Engineer: The target is the ATP synthase F subunit from Actinomycetes: MPGTIAAIGELALLDGFRLAGVVIFTGSTDEEIRRAWTALPPDTAIVILTPRSARALEPALTDPLSPMTVVLPA

The starting nanobody, numbered sequentially along its chain, is: EVQLVESGGGLVQPGRSLTLSCAASGSTLSGQNLGWYRQAPGKQRELVAAIFDDITGYADSVKGRFTISRDNAKNSIYLQMNSLRPEDTALYYCARWISHRDGPQYWGQGTQVTVSS

In silico complex, binder last:
Amino acid sequence: MPGTIAAIGELALLDGFRLAGVVIFTGSTDEEIRRAWTALPPDTAIVILTPRSARALEPALTDPLSPMTVVLPA
Amino acid sequence: EVQLVESGGGLVQPGRSLTLSCAASGSTLSGQNLGWYRQAPGKQRELVAAIFDDITGYADSVKGRFTISRDNAKNSIYLQMNSLRPEDTALYYCARWISHRDGPQYWGQGTQVTVSS
């Protein structure tokens, strides 16, 4: 079953990419980014991350139960 | 047992607005992840908007037009839909979940939104 594709990160960077079909959570601090991660639904298949978001979420990204992630270029 | 009941759907002309409501019973919504999904005929159900505390997420296709909100005192969430388009026509479902890992996802029955001239 296809699932949700989400993006987490700074609005300014995410606006620079075409993200059709993506659910966008904006956050500008590590705390906001981590809370957006906890808000992801169980049907999340892929999470697109800004480099800042990938750093803030680093411990969670090693969890084998976490969704697949893709980090946008800096 | 948590029950979610949607309301507020209807037939509207393009460019108009609607507000959907979802009331929960059987458990408080405080501290829970909530959202709106929609399913158009012949398409897969898709997440439209999600809310956790003050963190919100929106599908790219609705960002800037739809706003999700929560009223914990009324144990309800809302979806304000502005500038409606025919492609927003769908059955809209309220959903609740605990986490992206394993938690159950609870669904309402859906409320129909039809945007047509």

Analyst: Every structure and outcome here is predicted, and none is measured.

Engineer: F52→K, D53→N, D54→E and G57→Y in the binder's CDR2 would impair recognition. True?

Analyst: True, predicted recognition is far worse. In the template, our best design so far, F52 rests on target A39, both aspartates form salt bridges with target R35, and G57 skims a target strand. The variant has no reliable pose, so no single substitution can be blamed.

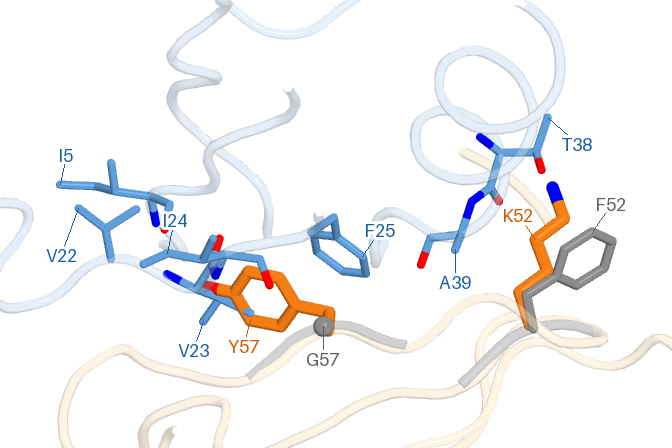
F52→K and G57→Y overlaid on the template pose near target F25 and A39, with old side chains gray, new ones orange and target residues blue. Here and below, any dashes link polar atoms that lie close in one sampled model; the text goes by what most predictions agree on, which may be fewer bonds.

Engineer: Would T56→S be preferred over the template?

Analyst: No, neither is predicted to bind better. Both side chains only graze target I24 and F25, so threonine's extra methyl probably contributes little.

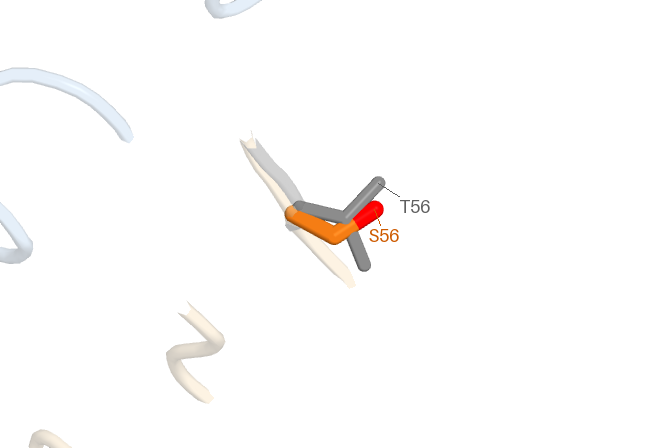
T56→S, with no target residue close enough to draw.

Engineer: How do N33→Y, G57→A, Y58→L and R101→K change affinity?

Analyst: They lower predicted affinity sharply. In the template, N33 in CDR1 hydrogen-bonds to the backbone of target T38, Y58 pairs backbones with target I24, and R101 forms a salt bridge with target D63. Without a dependable pose, it is unclear which contacts suffer.

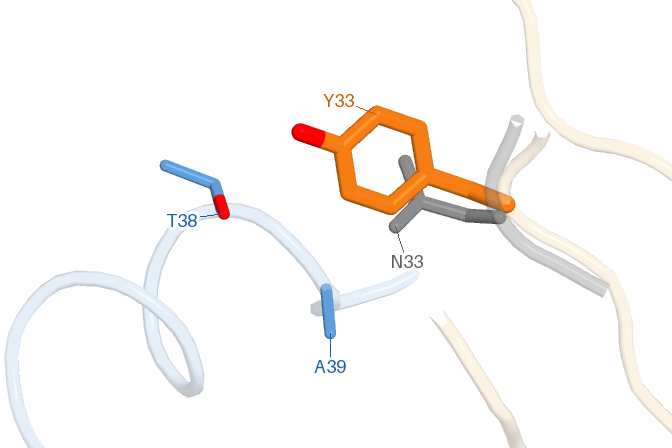
N33→Y overlaid on the template pose beside target T38 and A39.

Engineer: N33→W with W97→I would impair recognition. True?

Analyst: True, the predicted loss is large, and the pose is uncertain. W97 in CDR3 normally hydrogen-bonds to the target backbone at A39 and L40 and lies against L40 through P42. Isoleucine's side chain cannot donate a hydrogen bond, though replacing N33 may matter too.

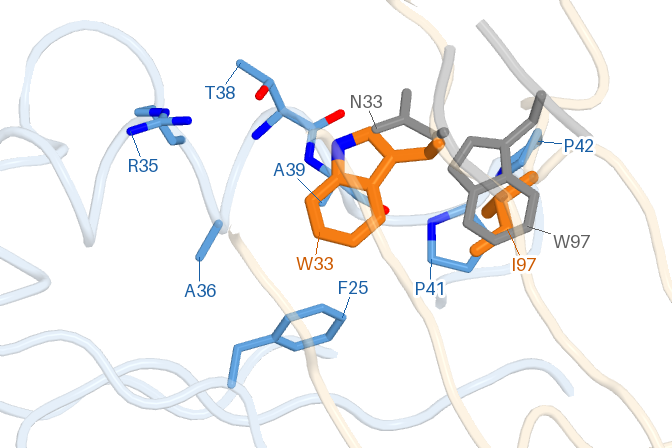
N33→W and W97→I overlaid on the template pose near target T38, A39, P41 and P42.

Engineer: Would I55→T be preferred?

Analyst: No, predicted binding is about equal. Threonine loses contact with target E32 but still meets R35 and A36 on the target helix, which apparently suffices.

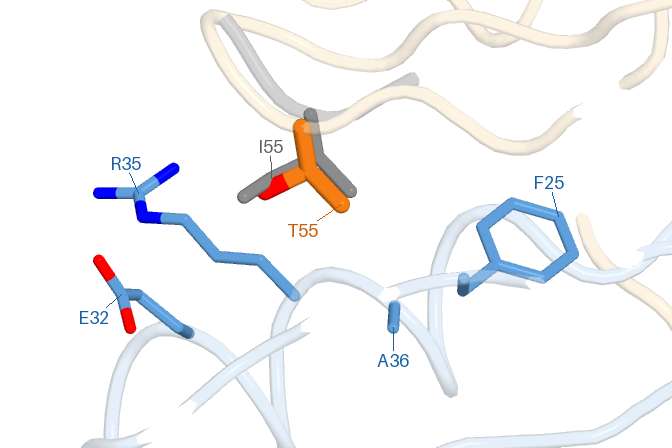
I55→T beside target E32, R35 and A36.

Engineer: How does N33→I change affinity?

Analyst: It greatly lowers predicted affinity, leaving no trustworthy pose. Isoleucine is close to asparagine in size but has no amide, suggesting that the hydrogen bond to target T38 matters. Its branched shape may also fit poorly.

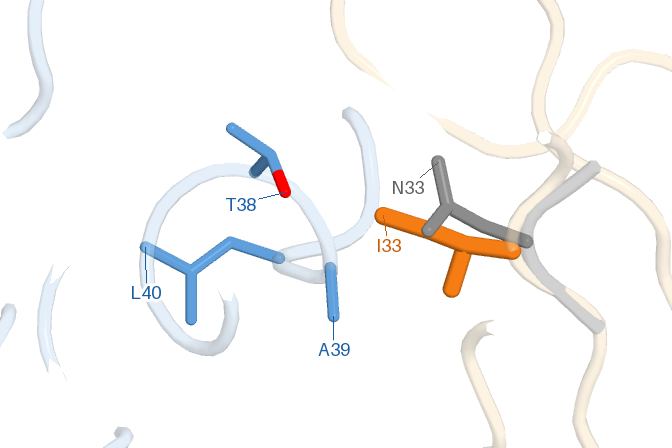
N33→I overlaid on the template pose beside target T38, A39 and L40.

Engineer: H100→W with Q105→P, both in CDR3, would impair recognition. True?

Analyst: True, modelled recognition falls. W100 adds contact with target L65 and S66, and P105 still meets target P42. However, position 100 loses its backbone hydrogen bond with target L40, and binder N33 loses its bond to target T38. Those losses may outweigh the added packing.

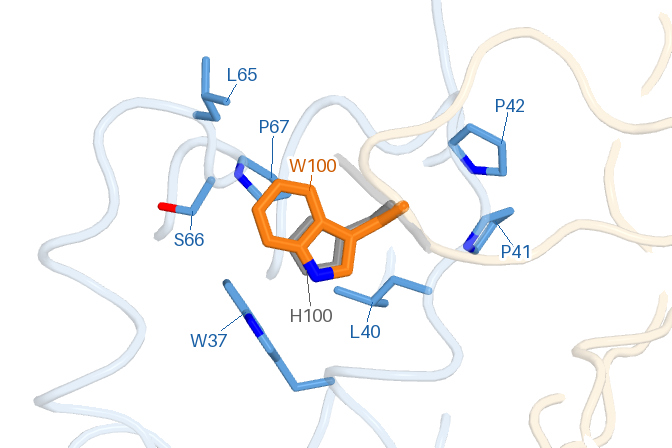
H100→W among target W37, L40 and L65 through P67.

Engineer: Would H100→W alone be preferred?

Analyst: No, expected binding is about the same, so the template stays. Tryptophan covers more of the target than histidine and keeps the backbone bond with target L40. That points to Q105→P as the previous design's problem, perhaps because proline constrains the loop.

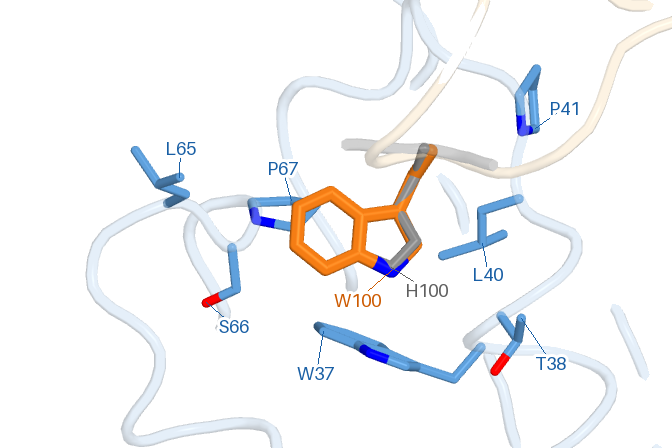
H100→W beside target W37, T38, L40 and L65 through P67.

Engineer: How do L29→I, N33→P, H100→W and Q105→Y change affinity?

Analyst: Predicted affinity drops steeply, with no reliable pose. Binder L29 has no steady target contact to lose, and H100→W is tolerated alone. Proline cannot reproduce the N33 bond to target T38, making it a suspect, but this design does not isolate it.

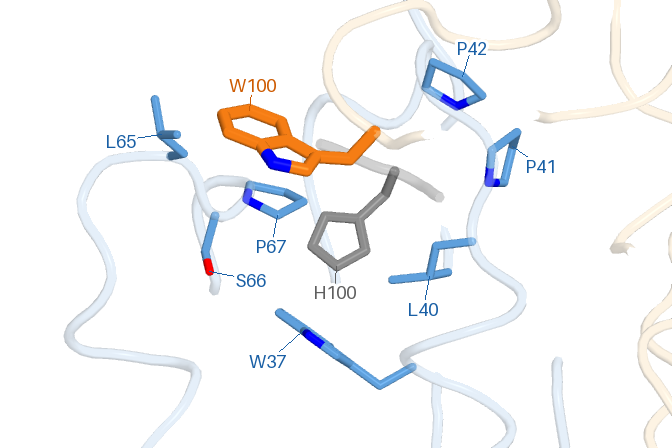
H100→W overlaid on the template pose near target W37, L40 and P67.

Engineer: D53→E, W97→F, H100→A and G103→V would impair recognition. True?

Analyst: True, computed recognition is much poorer, and the pose is unresolved. Phenylalanine lacks the ring NH that W97 offers the target backbone, while alanine removes the ring lying against target W37, L40 and P67. Either could contribute.

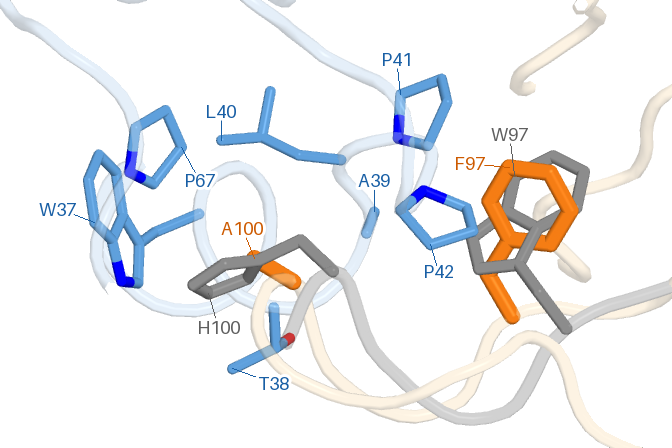
H100→A and W97→F near target W37 through P42 and P67.

Engineer: Would a design with T56→N, W97→N, S99→I and G103→V be preferred?

Analyst: No, the template is predicted to bind far better. Its T56, S99 and G103 only brush the target, whereas W97 spreads across target L40 through P42. Losing that ring is a plausible cause, although the variant cannot be placed well enough to tell.

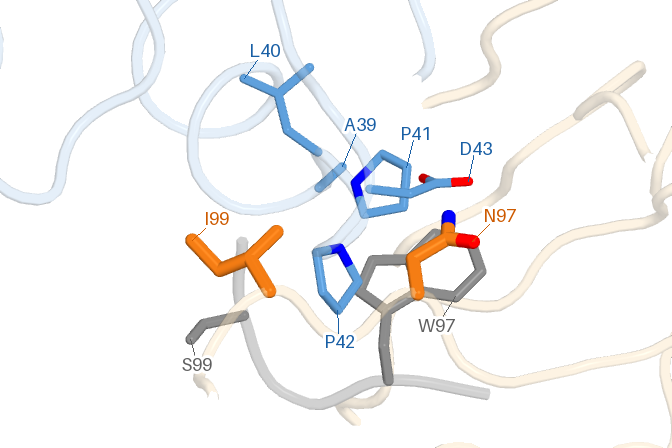
W97→N and S99→I overlaid on the template pose near target A39 through D43.

Engineer: How do D54→S and R101→K change affinity?

Analyst: They leave predicted affinity about unchanged. Serine gives up a salt bridge with target R35, suggesting that bridge is dispensable. Lysine loses contact with target L65 but keeps the positive charge that pairs with target D63.

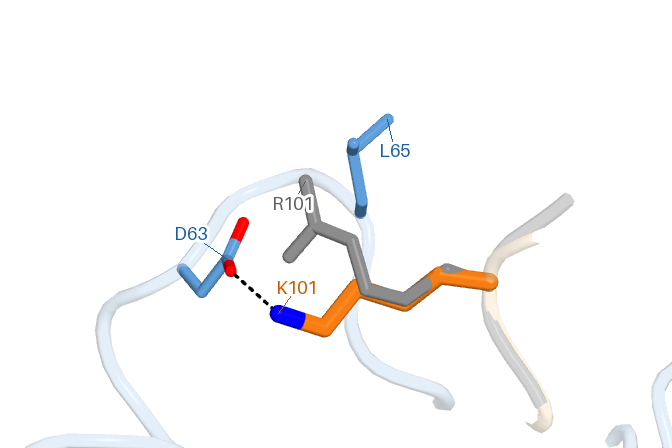
R101→K beside target D63 and L65.

Engineer: Q105→M would impair recognition. True?

Analyst: Not true; predicted recognition improves, and M105 joins the template. Both side chains lie against target P42, so the contacts alone do not explain the gain. Nonpolar methionine may suit the proline ring better than an amide does.

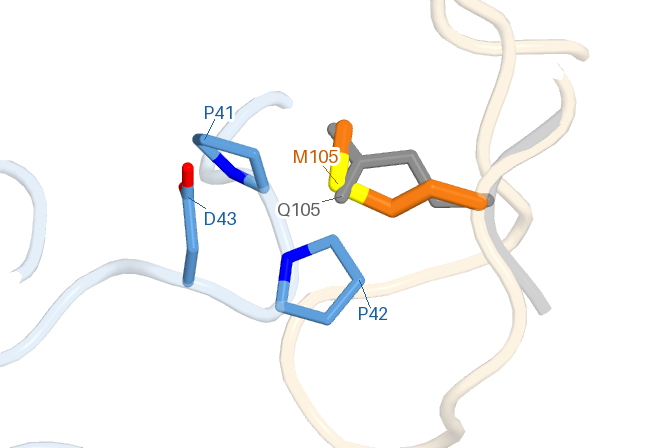
Q105→M beside target P41, P42 and D43.

Engineer: Would adding T56→S, Y58→W, A59→G and G103→Y be preferred?

Analyst: No, the template is expected to bind better. W58 keeps its backbone bond and gains packing against target L11, I24 and T26, while the other three positions remain peripheral. Binder D60 trades contact with target I24 for A20. These changes give no clear reason for the loss.

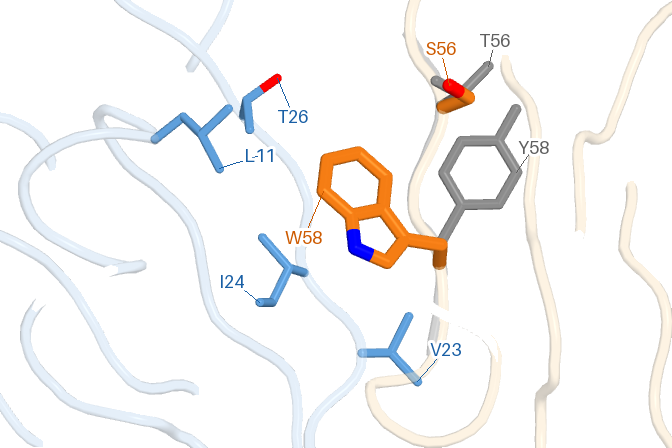
Y58→W and T56→S with target L11, V23, I24 and T26.

Engineer: How do L29→I, F52→G, H100→W and M105→D change affinity?

Analyst: They lower predicted affinity. G52 gives up packing on the target helix, W100 lacks the backbone bond with target L40, and D105 leaves target P42, which binder P104 now meets. I29 stays clear of the target. A charge may suit the target proline poorly, but the effects cannot be separated.

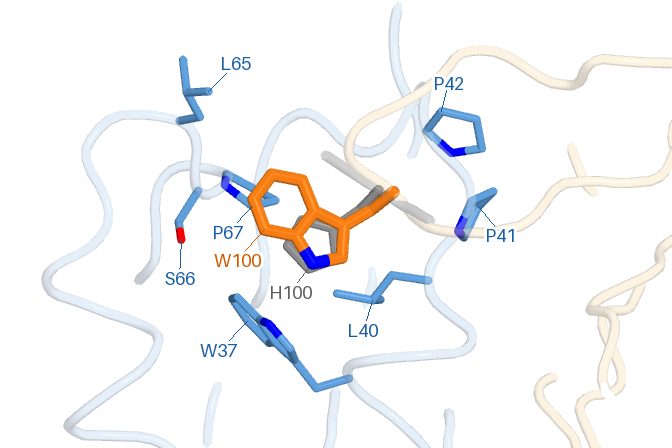
H100→W near target L40 and L65 through P67.

Engineer: D54→G with A59→V would impair recognition. True?

Analyst: Not true; modelled recognition improves, and both enter the template. Valine settles against target G21 and V23, where alanine hardly reaches. Glycine drops a salt bridge with target R35, while binder D53 and W97 gain packing on target R35 and A39, respectively. Better nonpolar filling could explain the gain, though neither substitution appears alone.

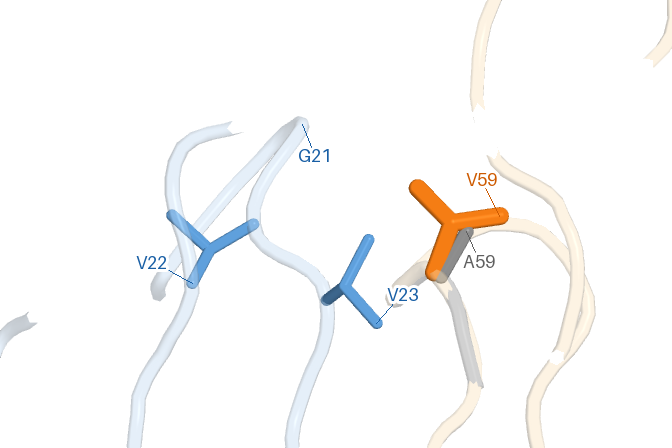
A59→V beside target G21, V22 and V23.

Engineer: Would a design with F52→G, I55→V, H100→W and P104→E be preferred?

Analyst: Yes, it is predicted to bind better, and all four are kept. W100 adds target L65 and S66 while retaining the backbone bond with target L40. E104 grazes target P42, and binder M105 gains target D43.

Meanwhile, G52 sheds its helix packing, V55 loses target E32, binder D53 loses its salt bridge and packing with target R35, and W97 loses packing on target A39. The CDR3 gains may outweigh these losses, but the credit belongs to the combination.

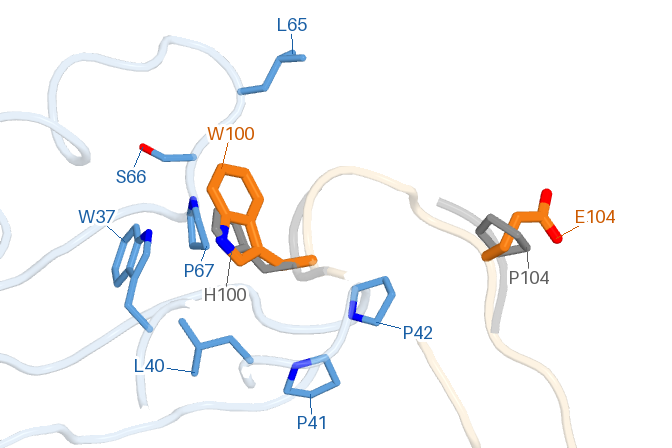
H100→W and P104→E with target W37, L40, P42 and L65 through P67.

Engineer: Which design is best overall?

Analyst: The one carrying F52→G, D54→G, I55→V, A59→V, H100→W, P104→E and Q105→M. It has a confidently modelled interface and is predicted to bind far better than the start.

Its sequence is: EVQLVESGGGLVQPGRSLTLSCAASGSTLSGQNLGWYRQAPGKQRELVAAIGDGVTGYVDSVKGRFTISRDNAKNSIYLQMNSLRPEDTALYYCARWISWRDGEMYWGQGTQVTVSS

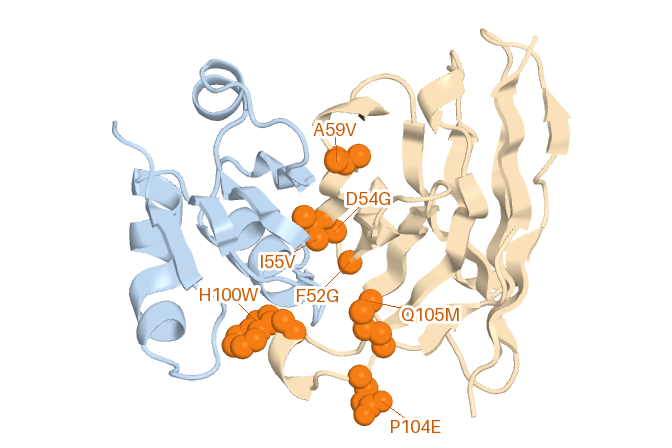
The final complex, with the target pale blue, the binder pale orange and side chains that differ from the start as orange spheres.

Engineer: What does this target want from a binder?

Analyst: The predictions favor keeping binder N33 and W97, whose side chains hydrogen-bond to the target backbone from T38 to L40. Every design replacing either fares far worse, although only N33 is changed alone.

They also favor nonpolar packing: methionine at 105 against target P42 and, within combinations, valine at 59 against target G21 and V23. Position 100 accepts histidine or tryptophan, preferably with its backbone bond to target L40 intact. Position 101 accepts arginine or lysine opposite target D63.

In the final model, binder Y58 and D60 pair backbones with target I24 and V22. The framework adds Y37 bonding to target D43, L47 packing on target T4, V23 and P41, and K63 bridging to target D15.

Salt bridges to target R35 and bulk at binder positions 52 and 55 appear expendable in suitable combinations. The predictions discourage proline at 105, possibly aspartate there too, and extra packing that comes at the cost of backbone hydrogen bonds.